The target is a gamma-glutamylcyclotransferase from Acidisoma, and the site is a patch of helices, strands and loops with charged, aliphatic and aromatic side chains. The binder is a nanobody.

Target sequence: MLIFLYGSLRDPVLLGQIAGDPRLGRSLRPARLSGYARVHIGGWSARYASVVRQPGSLVEGFVARLTAPAKPRLIAYEGSSYEMHRVRALIDGQHRMVGIWMARAVTRRVWSDPTDLKRIRMERSSTRHA

Starting nanobody: EVQLVESGGGLVQPGGSLRLSCAASGFTFSDHINSWVRQAPGKGLEWVATIYLSSRAADYVDSVKGRFTISRDNAKKSLYLQMNSLRAEDTAVYYCAKHPEVTPPDKIDYRGQGTLVTVSS

Predicted complex (target, then binder):
């Protein structure tokens, strides 16, 4: 199955490391997703990317062939905050059906979340200078 | 002993440019995702940009896209932020940040002490 990558896994080195197969990272090919917009979820940690349906918008990304050995590794990396959808992407001038990880519903992450005291301490202590 | 040391901040007029640098030590720099985050006076932290391992991919908050460029030099263990067309709202303390090993990029485990950028006429 082809998968469309628009976030961290579009980096070929990271994809190869997560998948346990450097060839997967080298197999990335440019692709475009019409009718979607890339969005960032959360507050200061809005590093999580997703896509939302938005007519007239475009997301540039990459496709890779999801192999059976890589699949459980990529699922574990995306975690429970993401789920697989099927969308039509443009690859080398042709439309093809691809899998894509989209965030489940809007997930809010803010550093002021009531349960974030542990996270706040960790972030304050991250300025470690020898 | 992870260390991240930012430099290159200063006072600049609107429309000006600055280049921030971050010197990293105490970890295998090339194996980690790195980011810039900022904190404006009286505000919370805001993510600015992230660069991934190969430098092929970078992401930016919408308000800086097209004006800021994140880059890395693995040989020098350095992270950079080129800031062009600066605006008053870019005034903040800028922090270099390290993500842990290959995990979802929403985690930051270390940041530096920051460098102040003031955009004022």
């Amino acid at each position: 199955m082809l998968i469309f990558l628009y976030g961290s896994l579009r980096d070929p080195v990271l994809l190869g490391q997560i998948a346990g197969d450097p060839r997967l990272g080298r197999s990335l090919r440019p692709a475009r997703l019409s009718g979607y917009a890339r969005v960032h979820i959360g507050g200061w940690s809005a590093r999580y990317a997703s896509v939302v349906r938005q007519p007239g918008s475009l997301v540039e990304g990459f496709v890779a062939r999801l192999t059976a050995p890589a699949k459980p590794r990529l699922i574990a990396y995306e975690g429970s905050s993401y789920e697989m959808h099927r969308v039509r992407a443009l690859i080398d001038g042709q439309h093809r059906m691809v899998g894509i990880w989209m965030a489940r519903a809007v997930t809010r992450r803010v550093w002021s979340d009531p349960t974030d005291l542990k996270r706040i301490r960790m972030e304050r202590s991250s300025t470690r200078h020898a | 002993e992870v260390q991240l040391v930012e430099s290159g901040g200063g006072l600049v007029q609107p429309g000006g440019s600055l280049r921030l640098s971050c010197a990293a030590s105490g970890f295998t720099f090339s194996d980690h995702i790195n980011s810039w985050v900022r904190q404006a006076p009286g505000k919370g932290l805001e993510w600015v940009a992230t660069i991934y391992l190969s430098s092929r991919a970078a992401d930016y908050v919408d308000s800086v896209k097209g004006r800021f460029t994140i880059s890395r030099d693995n040989a020098k263990k350095s992270l950079y932020l080129q800031m062009n067309s600066l605006r008053a709202e870019d005034t903040a303390v800028y922090y270099c940040a390290k993500h842990p090993e290959v995990t979802p990029p929403d985690k930051i485990d270390y940041r530096g002490q920051g460098t102040l950028v003031t955009v004022s006429s």

Numbering runs sequentially along each chain and follows no antibody scheme. Every structure and effect on binding here comes from computation, not experiment. Each round is compared with the running best, initially the starting nanobody.

Q: Up, down or flat: predicted binding after I108L?

A: Flat. In CDR3, either side chain rests against target W44. Leucine also reaches target I120, while binder L53 loses a backbone hydrogen bond to target D11. The gain and loss may offset each other, and I108 stays.

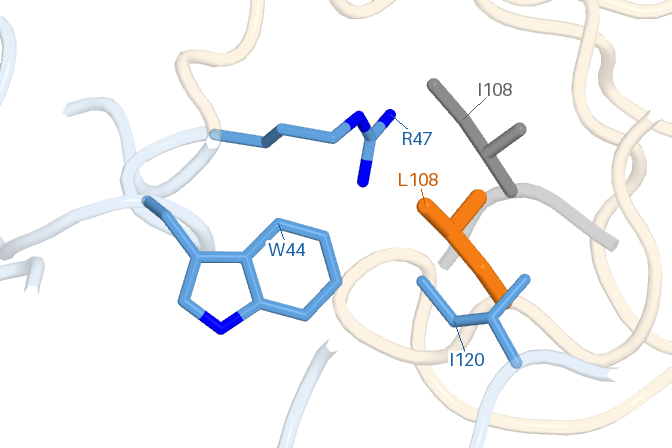
I108L beside target W44, R47 and I120, with the old side chain gray, the new one orange and target residues blue. Throughout, dashed lines are the polar contacts of just the one model drawn; the discussion ignores those that don't recur across predictions.

Q: Does H99D tend to improve or spoil predicted binding?

A: It spoils it badly. H99 in CDR3 lies against target R47, and the variant cannot be placed reliably. Aspartate might seem a natural partner for arginine, but the contact may depend on histidine's ring and reach.

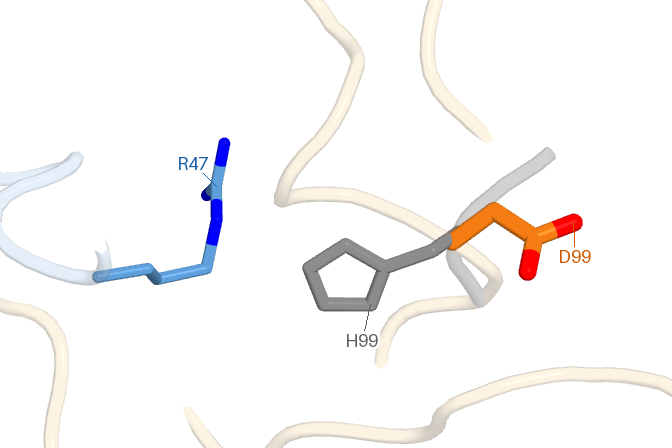
H99D laid onto the earlier pose, beside target R47.

Q: If the running best acquires H99L, which way is binding expected to move?

A: Downward, though less steeply than with aspartate. The pose is again uncertain. Leucine may replace some of the ring's bulk against target R47 without matching its flat shape or polarity. H99 stays.

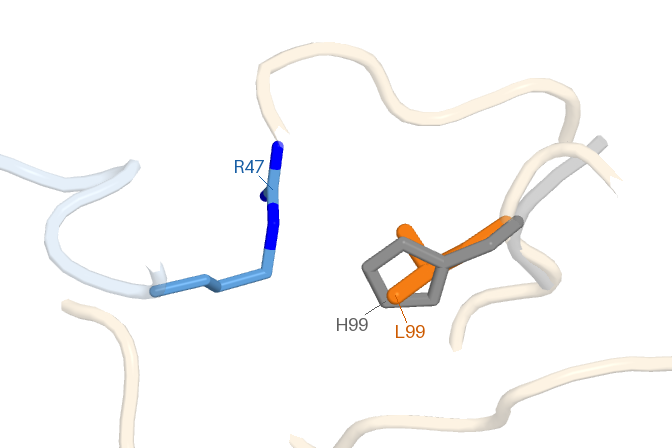
H99L laid onto the earlier pose, beside target R47.

Q: Up, down or flat: modelled binding after S54V?

A: Far down. S54 in CDR2 hydrogen-bonds to target D11 through both backbone and side chain, and touches target P12. The variant finds no dependable fit, plausibly because valine offers the carboxylate a methyl group in place of a hydroxyl.

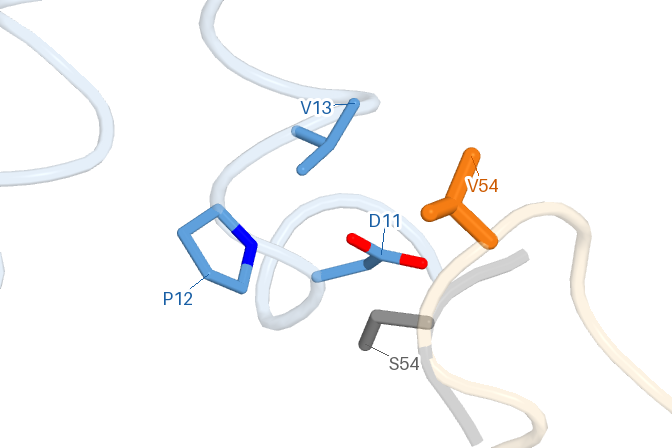
S54V with target D11, P12 and V13.

Q: Is A57G predicted to improve binding or spoil it?

A: To spoil it. A57 in CDR2 sits against target R10, and with glycine the binding mode is unclear. Losing the methyl group probably removes packing and loosens the loop.

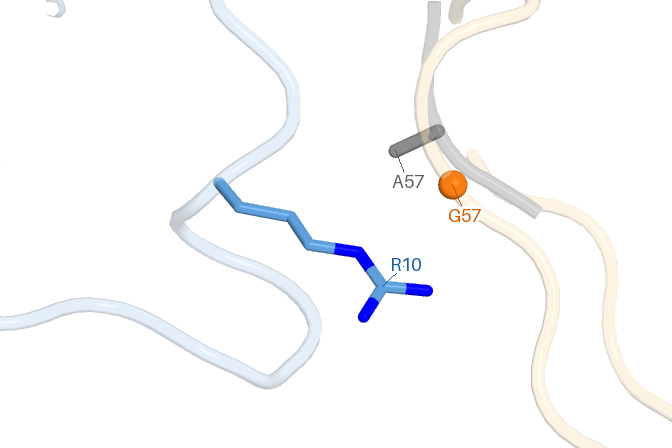
A57G beside target R10.

Q: Suppose the running best takes on Y52R. Where does computed binding go?

A: Sharply downward, with no trustworthy pose. Y52 in CDR2 covers target S8 and D11. Arginine could in principle pair with that aspartate, but the aromatic ring appears to matter more.

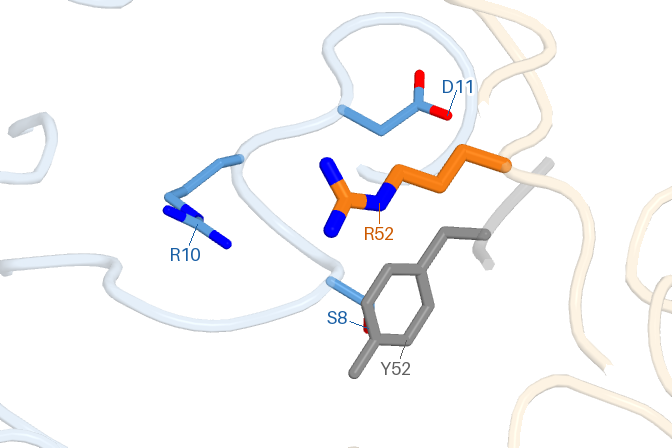
Y52R with target S8, R10 and D11.

Q: Up, down or flat: predicted binding after L53S?

A: Far down. L53 in CDR2 meets target V13 and L14 while its backbone bonds to target D11. The variant's placement is unresolved, but serine is probably too small and polar for that hydrophobic stretch of helix.

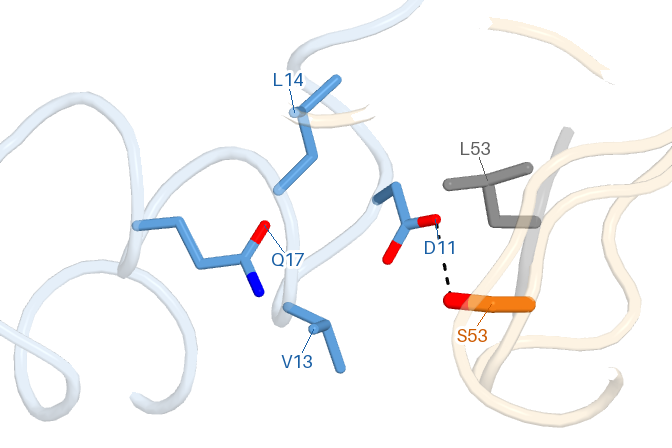
L53S with target D11, V13, L14 and Q17.

Q: Does D109G tend to help or harm modelled binding?

A: It harms it greatly, leaving no reliable pose. D109 in CDR3 only grazes target M122, so its contacts do not explain the drop. It may support the loop's shape.

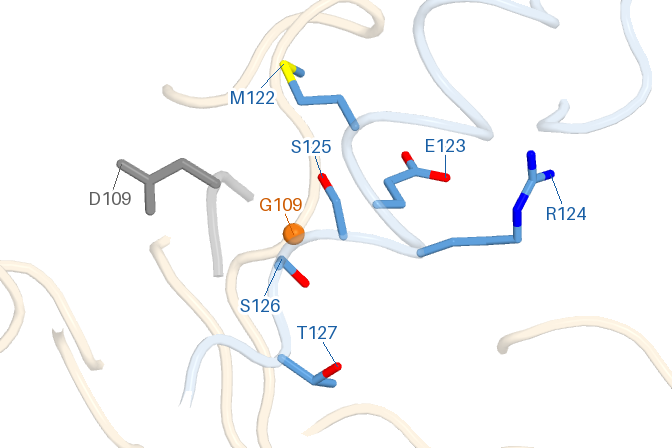
D109G laid onto the earlier pose, near target M122 through T127.

Q: Were the running best to acquire D59N, which way would predicted binding move?

A: Steeply downward. D59 in CDR2 forms salt bridges with target R10 and R38. Asparagine is nearly the same size yet yields no convincing complex, which points to the negative charge as the useful feature.

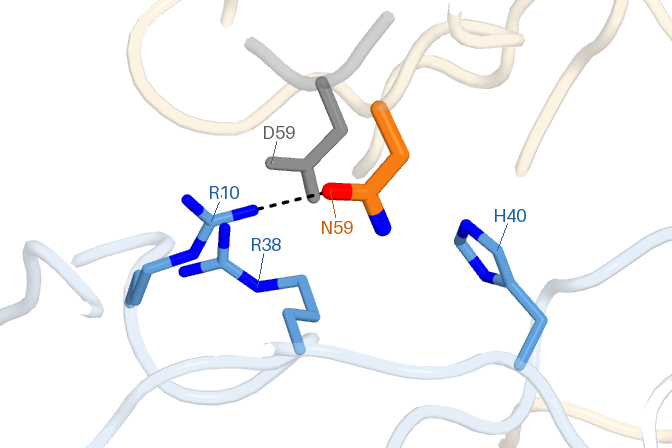
D59N with target R10, R38 and H40.

Q: Up, down or flat: computed binding after D59W?

A: Far down, again without a settled pose. Tryptophan cannot form the salt bridges to target R10 and R38, and its bulk may crowd them. The starting nanobody remains the running best.

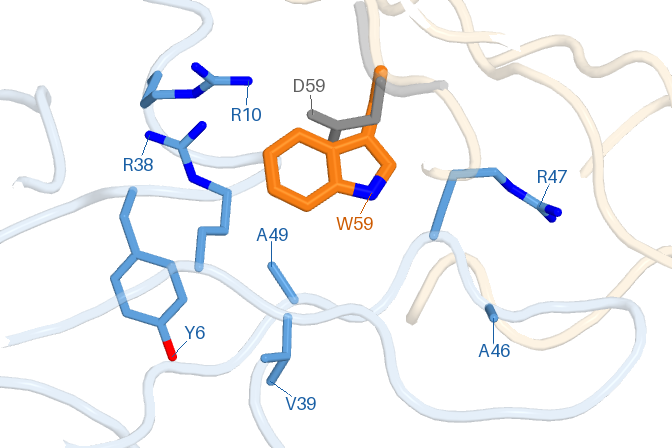
D59W among target residues including R10, R38 and R47.

Q: Is A57T expected to improve or spoil binding?

A: To improve it greatly. Threonine keeps the contact with target R10 and adds packing and a hydrogen bond to target D11. The pose shifts, bringing binder S54 against target V13 and costing binder L53 its backbone bond to target D11. Together with the glycine result, this suggests the position rewards modest bulk bearing a hydroxyl. A57T is carried forward.

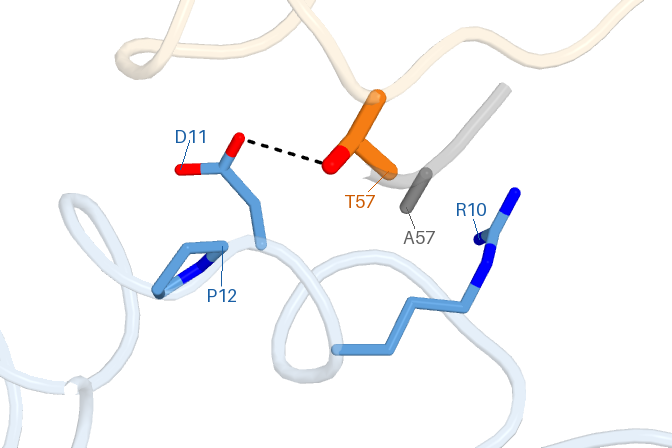
A57T with target R10, D11 and P12.

Q: If this new running best acquires Y52R, where does predicted binding move?

A: Far downward, as before, and the variant has no clear placement. Binder T57 apparently cannot make up for losing the ring over target S8 and D11.

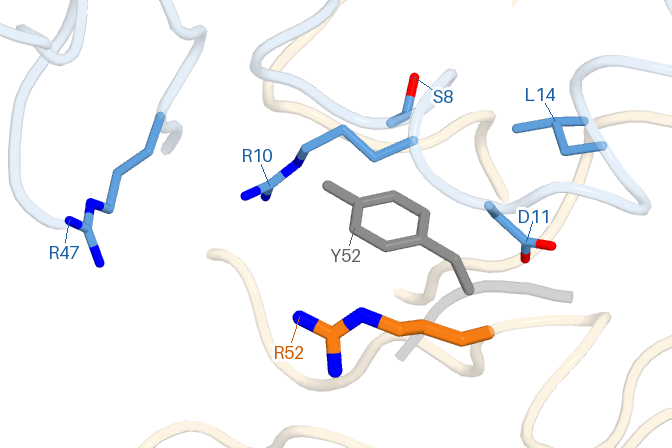
Y52R with target S8, R10, D11, L14 and R47.

Q: Up, down or flat: modelled binding after Y52K + P105V + D106Y?

A: Far down. In the running best, Y52 covers target S8 and D11, while in CDR3 P105 meets target Y77 and D106 leans on target Y48, with a backbone hydrogen bond. The new contacts are uncertain. Losing Y52 is a reasonable suspect, but the changes are not separated, and none is kept.

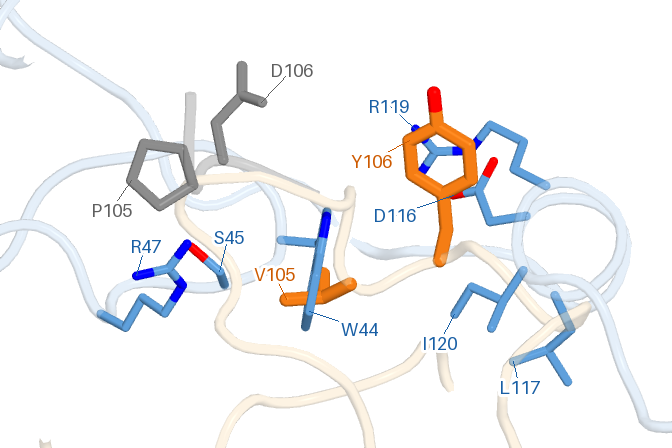
D106Y and P105V laid onto the earlier pose, with target residues including W44, S45 and R47.

Q: Does N34M + A58K + D106I tend to improve or spoil predicted binding?

A: It improves it. Position 34 in CDR1 has no lasting target contact before or after, and K58 in CDR2 keeps alanine's backbone bond to target R10. Position 106 trades its contacts with target Y48 for a backbone-to-backbone hydrogen bond with target R47.

As the pose shifts, binder I108 and D62 gain hydrogen bonds to the backbones of target S45 and R124, respectively. Binder L45 leaves target L117, binder R111 leaves target I120, and binder D59 comes near the like charge of target E123. The new backbone pairing may help, but no single change can take the credit. All three are carried forward.

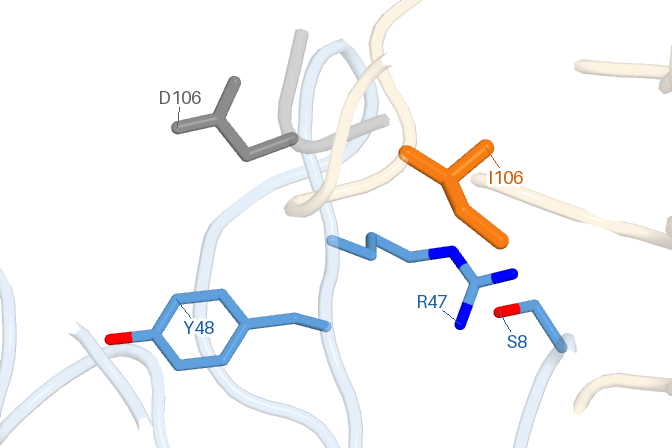
D106I with target S8, R47 and Y48.

Q: Suppose the running best picks up I106G. Which way does computed binding move?

A: It stays about flat. Glycine lacks the backbone bond to target R47 and only brushes target S45 through Y48. Binder P105 leaves target Y48 and replaces binder P104 against target Y77. The loop seems able to compensate, so isoleucine looks dispensable, though the running best keeps it.

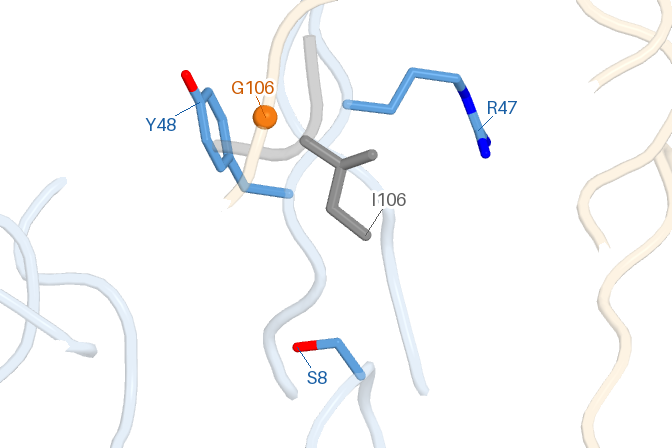
I106G with target S8, R47 and Y48.

Q: Up, down or flat: predicted binding after Y52P + R56G + T103E?

A: Far down, with no credible pose. Binder R56 and T103 only skim target P12 and Y77, respectively, whereas Y52 rests on target S8 and D11. Proline removes that aromatic ring and may distort CDR2, although the other changes could share the blame. None is kept.

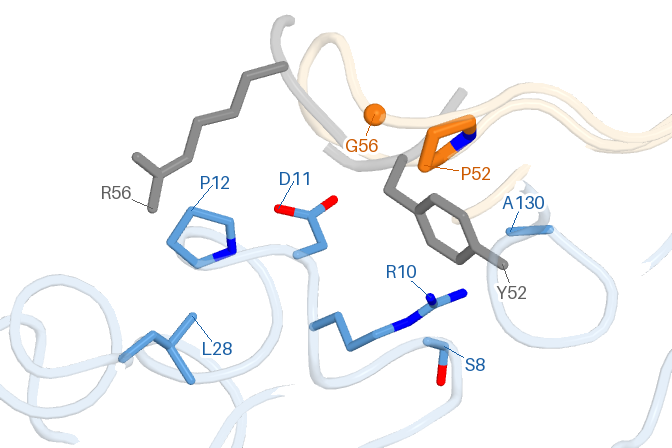
Y52P and R56G with target residues including S8, R10, D11 and P12.

Q: Is V102G predicted to help or harm binding?

A: To help it. By this stage V102 in CDR3 has no consistent target contact, and glycine only lightly touches target Y77. The pose shifts, however. Binder T103 gains a backbone hydrogen bond to target Y77, binder P105 moves from target Y48 to S8, and binder I106 meets target A46. Binder D59 is no longer close to target E123, while binder D62 loses its bond to target R124. Glycine's flexibility plausibly lets its neighbours settle better, and the change is kept.

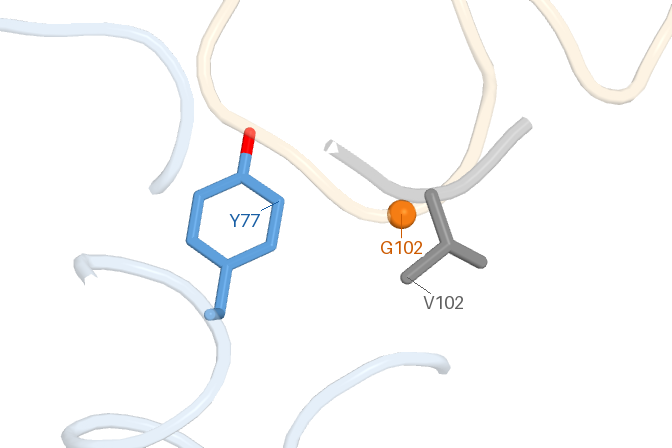
V102G beside target Y77.

The best design overall carries N34M + A57T + A58K + V102G + D106I. It is predicted to bind far better than the start, and its interface is modelled with confidence.

Final nanobody: EVQLVESGGGLVQPGGSLRLSCAASGFTFSDHIMSWVRQAPGKGLEWVATIYLSSRTKDYVDSVKGRFTISRDNAKKSLYLQMNSLRAEDTAVYYCAKHPEGTPPIKIDYRGQGTLVTVSS

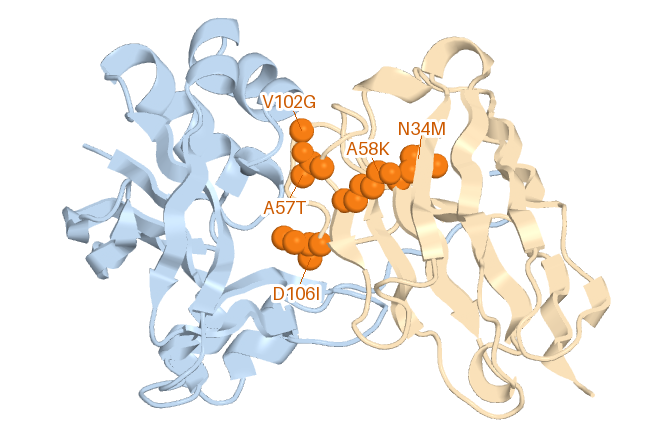
The whole final complex, with the target pale blue, the binder pale orange and side chains that differ from the start as orange spheres.

The predictions favor a binder whose CDR2 closely matches the target from S8 to L14. That means an aromatic ring at binder position 52, a hydrophobic side chain at 53 for target V13 and L14, small hydroxyl-bearing residues at 54 and 57 for target D11, and a negative charge at 59 for target R10 and R38.

In CDR3 they favor glycine at 102, backbone hydrogen bonds from 103 and 106 to target Y77 and R47, and keeping H99 and D109, although neither is a main contact in the final complex. Position 106 tolerates glycine in place of isoleucine, and 108 tolerates leucine. Framework L45 and W47 add packing against target W44 and R47.

The changes to avoid, on these predictions, are replacing the binder's Y52, putting a small polar residue at 53, removing the hydroxyl at 54, trimming 57 to glycine and neutralizing 59. A nearby opposite charge on the target is not reason enough to trade a well-packed ring for a charged side chain.